# Changes to a nanobody against a Nostoc tetratricopeptide repeat protein

The target is a tetratricopeptide repeat protein from Nostoc sp.: MFKLRNVYRDLRQFTQATTFYQQCLEIEQQIGDRYSSASTYHESGRVAQDLQEFEEARRNYQQALAIKIEFDDRYSSASTYHGLGTLAEAEENYAEARVHLQTALKIYVEYKDEYWGAIAREALERLPE

The starting binder is a nanobody, numbered sequentially: QVQLVESGGGLVQAGDSLRLSCAASGRTSSIYIVAWFRQAPGKEREFVAAINWSDGSTYYADSVRGRFTISKDNAKNTVNLRMNSLKSEDTAIYYCAALVRYRSPSRPYPLGRVYWGQGTQVTVSS

All structures and binding outcomes below are computed predictions rather than measurements.

Trial 1. The starting binder, the first reference, receives arginine in place of Tyr32 (CDR1) and isoleucine in place of Pro110 (CDR3). The tyrosine hydrogen-bonds to the target's Glu28, while the proline rests on its Glu43 and bonds through the backbone to its Tyr21. The variant is superior by the score and becomes the reference. The new residues only graze the target's Ser36 and Ser39, but the pose shifts and framework Arg45 gains a salt bridge to the target's Glu26. The benefit may therefore be indirect.

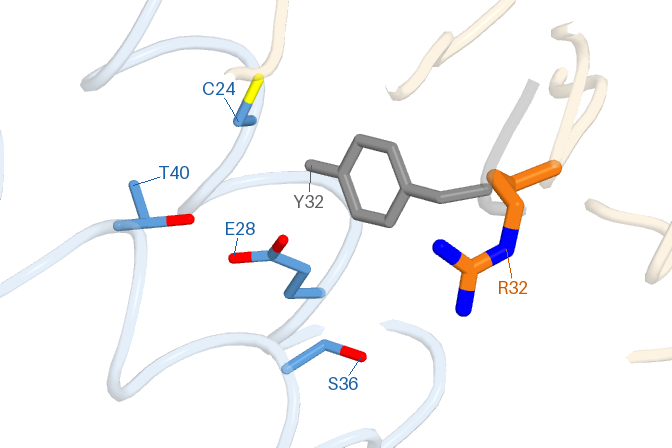
Arginine in place of Tyr32 near the target's Glu28 and Ser36, with the old side chain gray, the new one orange and target residues blue. Each close-up shows one of several predicted models, with close polar atoms joined by dashes; a bond that most other predictions lack is treated as absent in the text.

Trial 2. Histidine goes in place of Ile33, which lies against the target's Ile27 and Ile31, and valine in place of Arg113 (CDR3), which touches the target's Phe20. By the score, the result is far inferior. No reliable pose emerges, so lost hydrophobic packing is only a possible explanation.

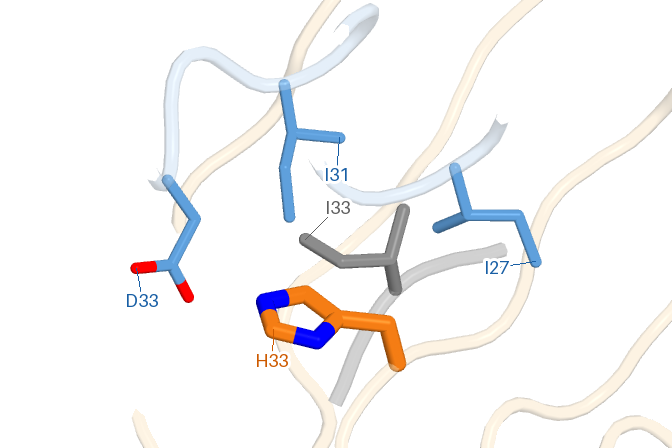
Histidine in place of Ile33, with the target's Ile27, Ile31 and Asp33.

Trial 3. The binder takes alanine in place of Tyr59 (CDR2), tryptophan in place of Tyr109 and proline in place of Gly112 (both CDR3). Tyr59 contacts the target's Ile31, Tyr109 hydrogen-bonds to its Glu43 and Arg46, and Gly112 skims its Phe20, Tyr21 and Cys24. This variant is far inferior by the score and cannot be placed with confidence. Removing a ring, losing a hydroxyl or stiffening the loop could each contribute.

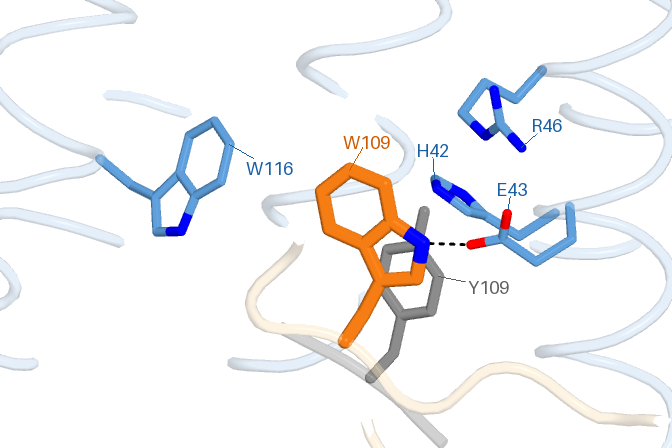
Tryptophan in place of Tyr109, with the target's His42, Glu43 and Arg46.

Trial 4. CDR3 receives tyrosine in place of Arg101 and valine in place of both Leu111 and Gly112. Arg101 forms a salt bridge with the target's Glu28 and hydrogen bonds with its Ser36 and Thr40. Leu111 leans on the target's Glu43, and Gly112 makes little contact. The combination proves inferior by the score. Val112 reaches the target's Cys24 and Ser39, but Val111 hardly meets Glu43 and Tyr101 offers Glu28 only a neutral hydrogen bond. The lost charge pairing may outweigh the added packing.

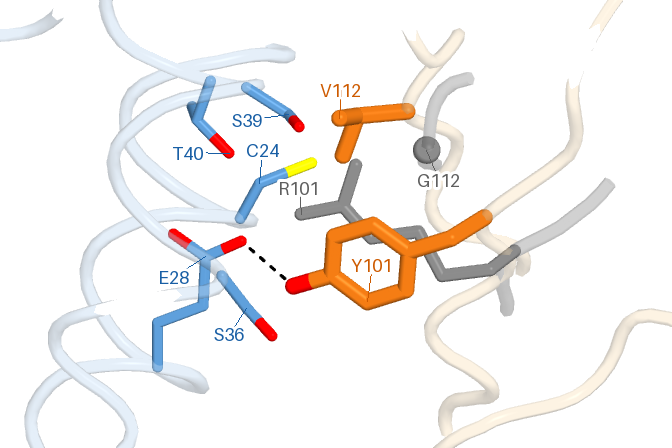
Valine in place of Gly112 and tyrosine in place of Arg101, with the target's Cys24, Glu28, Ser36, Ser39 and Thr40.

Trial 5. Histidine in place of Ile33 and valine in place of Arg113 return, now with phenylalanine in place of Gly112. The old residues respectively touch the target's Ile27 and Ile31, rest on its Phe20, and skim the surface near its Cys24. The variant is superior by the score, and all three changes enter the reference. Phe112 spreads across the target's Tyr21, Cys24, Ser39, Thr40 and Glu43, His33 hydrogen-bonds to its Asp33, and Val113 keeps the Phe20 contact. In the shifted pose, Arg32 takes over from Arg101 in pairing with the target's Glu28. Phenylalanine is the only difference from trial 2, so it accounts for the reversal, probably by filling space between two target helices.

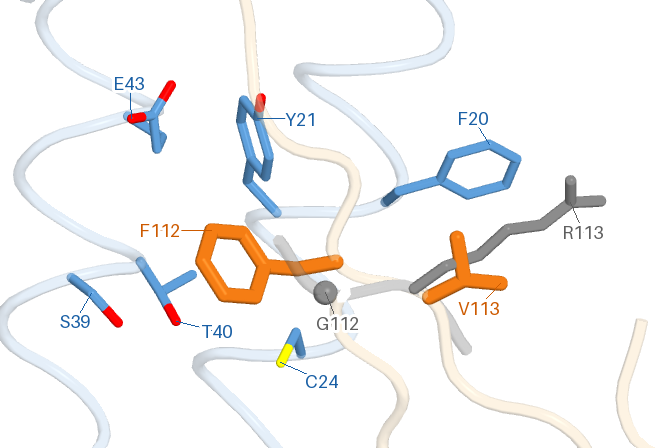
Phenylalanine in place of Gly112 and valine in place of Arg113, with the target's Phe20, Tyr21, Cys24, Ser39, Thr40 and Glu43.

Trial 6. Threonine is put in place of Ser57 (CDR2) and tyrosine in place of Ser106 (CDR3). Neither serine touches the target consistently. By the score this design is superior, and it becomes the reference. The new residues make no lasting contact either, and the binder's Tyr109 leaves the target's Phe14, so the contacts do not explain the gain.

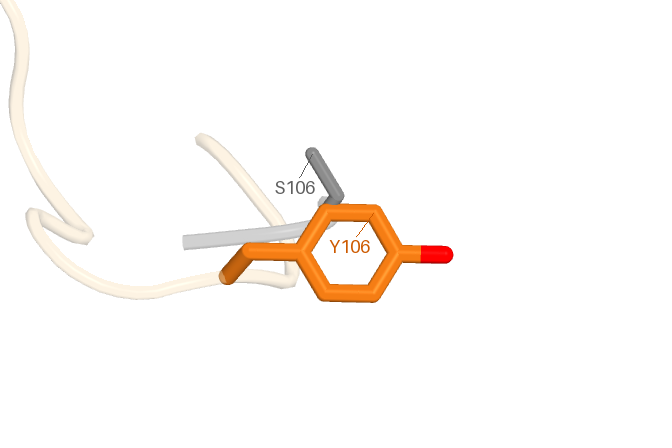
Tyrosine in place of Ser106, with no target residue near enough to draw.

Trial 7. The binder takes tyrosine in place of Arg32, the partner of the target's Glu28 and Ser36 backbone, and glycine in place of Phe112, which covers the patch from the target's Tyr21 to its Glu43. The outcome is far inferior by the score. Tyr32 hydrogen-bonds to Glu28 and the binder's Arg101 resumes the salt bridge, but Gly112 scarcely reaches the target. With the charge pairing replaced, the missing ring seems the likelier cause.

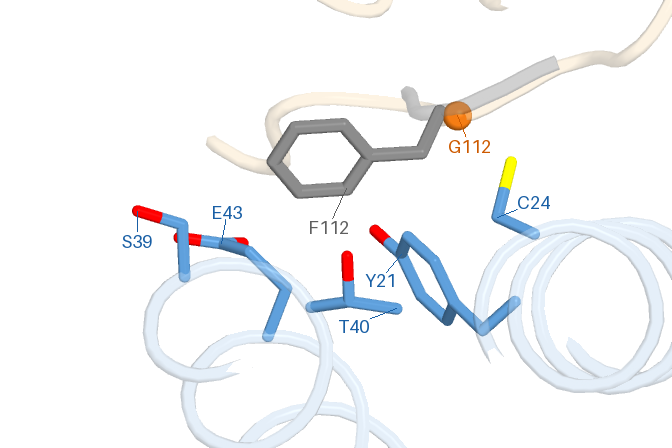
Glycine in place of Phe112, with the target's Tyr21, Cys24, Ser39, Thr40 and Glu43.

Trial 8. CDR3 receives phenylalanine in place of Arg107, which touches the target's Phe14 and forms a salt bridge with its Asp50, and tyrosine in place of Phe112, the ring between the helices. The variant is about level by the score, and the reference stands. Tyr112 meets the same residues as phenylalanine, suggesting room for a hydroxyl. Phe107 lies on the target's Gln13, Phe14, Ala17 and Val47, where largely hydrophobic packing may offset the lost salt bridge.

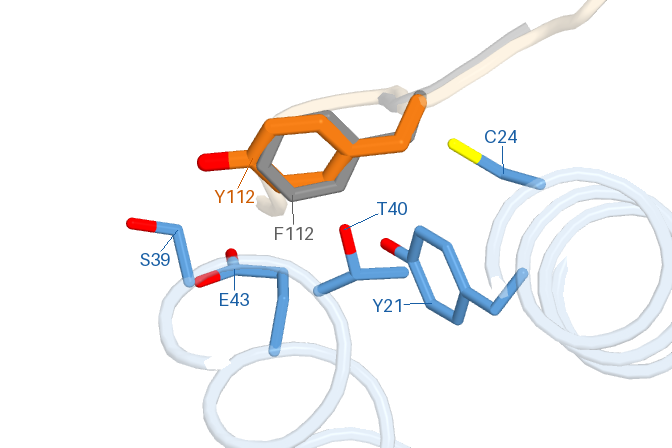
Tyrosine in place of Phe112, with the target's Tyr21, Cys24, Ser39, Thr40 and Glu43.

Trial 9. Lysine goes in place of Ile110 and histidine in place of Phe112. Both old residues touch the target's Tyr21 and Glu43, with Ile110 bonding to Tyr21 through its backbone. Far inferior by the score, the variant has no dependable pose. Two polar side chains may be costly to bury here, even beside a glutamate.

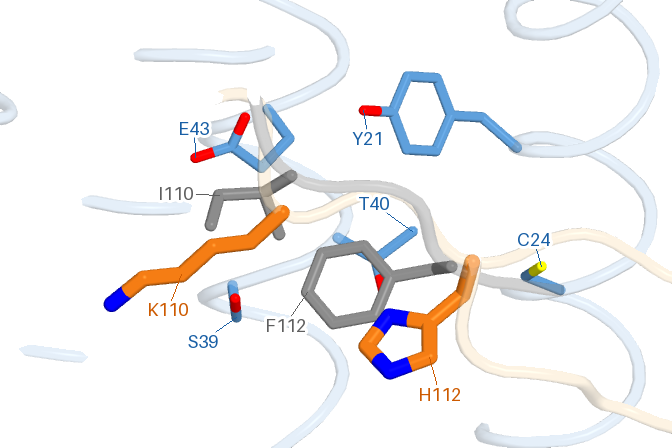
Histidine in place of Phe112 and lysine in place of Ile110, with the target's Tyr21, Cys24 and Glu43.

Trial 10. The changes are phenylalanine in place of Tyr59, which lies along the target's Ile31, Gly32 and Asp33 and hydrogen-bonds to the last, and valine in place of Phe112, which spans the two helices. The pair is far inferior by the score. Phe59 still packs against Ile31 and Asp33 but lacks the bonding hydroxyl, and Val112 reaches only the target's Cys24. Both losses plausibly matter.

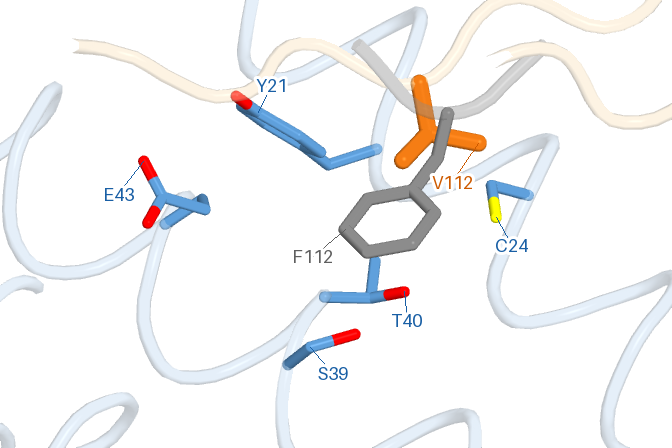
Valine in place of Phe112, with the target's Tyr21, Cys24, Ser39, Thr40 and Glu43.

Trial 11. CDR3 takes phenylalanine in place of Leu99, which sits against the target's Cys24, Ile27 and Glu28, and tyrosine in place of Phe112, which also touches Cys24. By the score the design is far inferior, and its pose is unresolved. Since Tyr112 is tolerated in trial 8, suspicion falls on Phe99, which may crowd the helix or the neighboring ring.

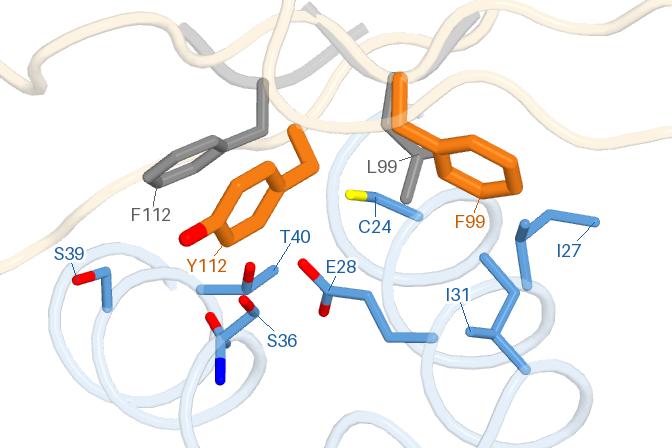
Tyrosine in place of Phe112 and phenylalanine in place of Leu99, overlaid on the reference pose with the target's Cys24, Ile27 and Glu28.

Trial 12. CDR1 receives lysine in place of Arg32, which engages the target's Glu28 and Ser36, and arginine in place of His33, which hydrogen-bonds to the target's Asp33. The variant is far inferior by the score and finds no convincing pose. Both new residues are positive and their intended neighbors acidic, so side-chain shape and bonding geometry probably matter as well as charge.

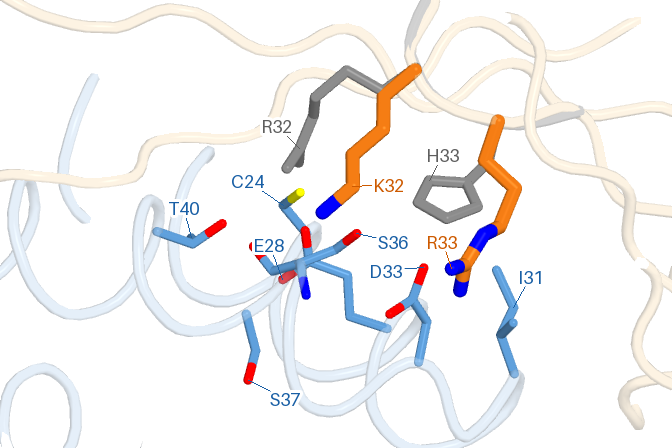
Arginine in place of His33 and lysine in place of Arg32, overlaid on the reference pose with the target's Glu28, Asp33 and Ser36.

Trial 13. The binder takes tyrosine in place of Arg32, isoleucine in place of His33 and glutamine in place of Ile110. The old residues contact, in turn, the target's Glu28 and Ser36, its Asp33, and its Tyr21 and Glu43. The result is inferior by the score. In a different pose, Tyr32 bonds to the target's Asp33, Ile33 meets its Ile27 and Ile31, and the Gln110 backbone bonds to its Ser39. These contacts apparently do not compensate for those given up.

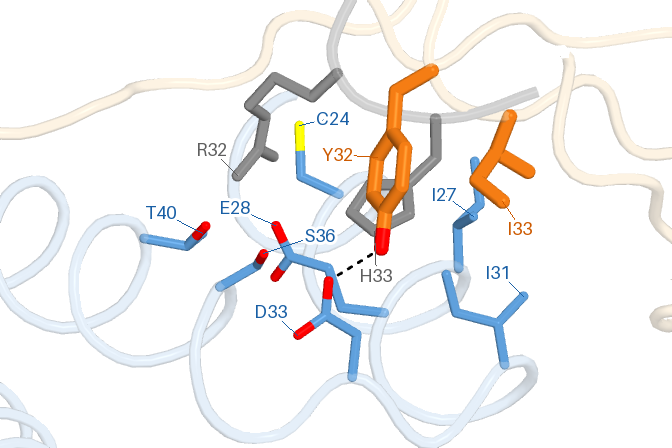
Tyrosine in place of Arg32 and isoleucine in place of His33, with the target's Ile27, Glu28, Ile31 and Asp33.

Trial 14. Glutamine is put in place of His33, the partner of the target's Asp33, and arginine in place of Pro108 (CDR3), which rests on the target's Phe14 and Val47. This design is far inferior by the score, with no trustworthy pose. Arginine would bring charge to a hydrophobic spot near the target's Arg46 and could loosen the loop, although the loss of histidine may also contribute.

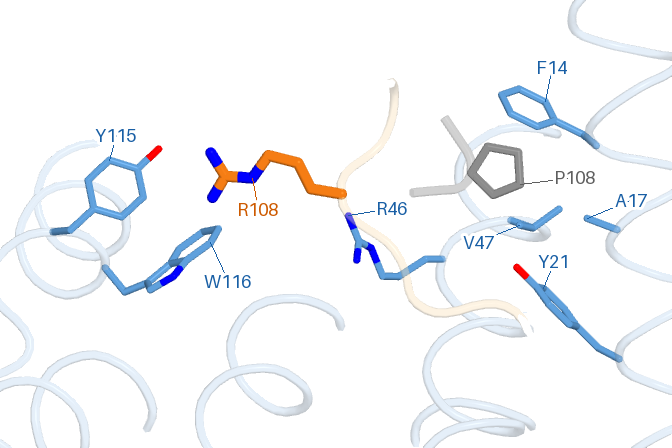
Arginine in place of Pro108, overlaid on the reference pose with the target's Phe14, Arg46 and Val47.

Trial 15. CDR3 receives glutamine in place of Leu111, which brushes the target's Ala17 and Tyr21, and lysine in place of Phe112, the ring between the helices. By the score, the variant is inferior. Gln111 meets the target's Tyr21 and Glu43, while Lys112 pairs with its Glu28 and hydrogen-bonds to its Ser36, Ser39 and Thr40. The pose shifts, however, and the binder's Arg32 and His33 lose their bonds to the target. Lysine seems to displace an existing salt bridge while giving up the ring's broad packing.

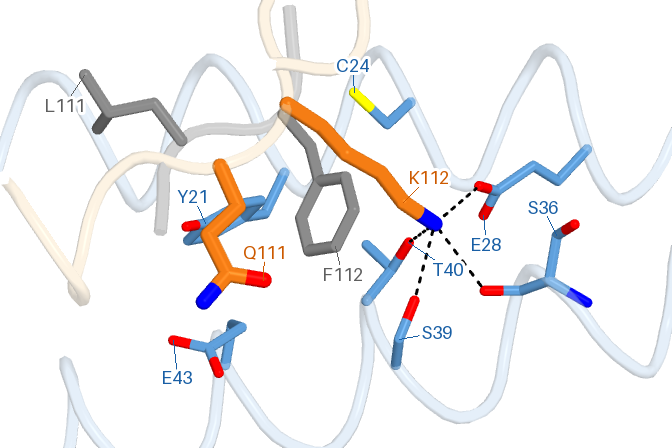
Lysine in place of Phe112 and glutamine in place of Leu111, with the target's Tyr21, Glu28, Ser36, Ser39, Thr40 and Glu43.

The best design is that of trial 6, carrying Arg32, His33, Thr57, Tyr106, Ile110, Phe112 and Val113. It is far superior to the start by the score, and its interface is predicted with confidence.

Its sequence is: QVQLVESGGGLVQAGDSLRLSCAASGRTSSIRHVAWFRQAPGKEREFVAAINWSDGTTYYADSVRGRFTISKDNAKNTVNLRMNSLKSEDTAIYYCAALVRYRSPYRPYILFVVYWGQGTQVTVSS

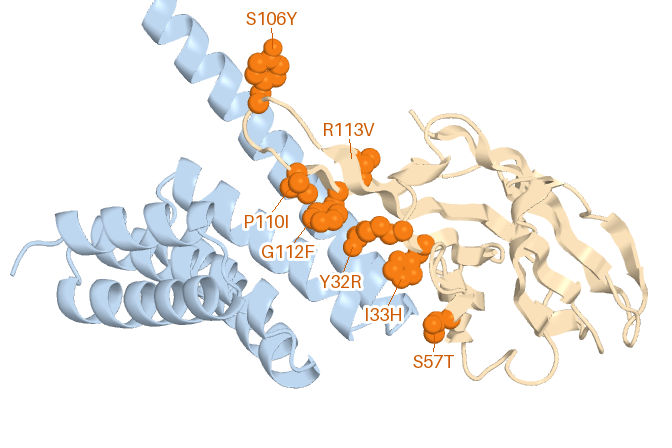
The final complex, with the target pale blue, the binder pale orange and side chains that differ from the start as orange spheres.

The predictions favor phenylalanine, or perhaps tyrosine, at binder position 112, covering the target's Tyr21, Cys24, Ser39, Thr40 and Glu43. Beside it, the binder's Leu99, Val113, Val114 and framework aromatics Phe37, Phe47 and Trp116 cover the largely hydrophobic strip from the target's Phe20 to its Ile31. The target's acidic residues take polar partners: Arg32 for Glu28, and His33 and Tyr59 for Asp33. The binder's Pro108 suits the target's Phe14 and Val47, and position 107 appears to accept either a salt-bridging arginine or a packing phenylalanine.

The predictions disfavor designs with small or basic residues at 112, a bulky ring at 99, lysine or glutamine at 110, arginine at 108, or no hydroxyl at 59. These changes all come in combinations, so each individual caution remains an inference.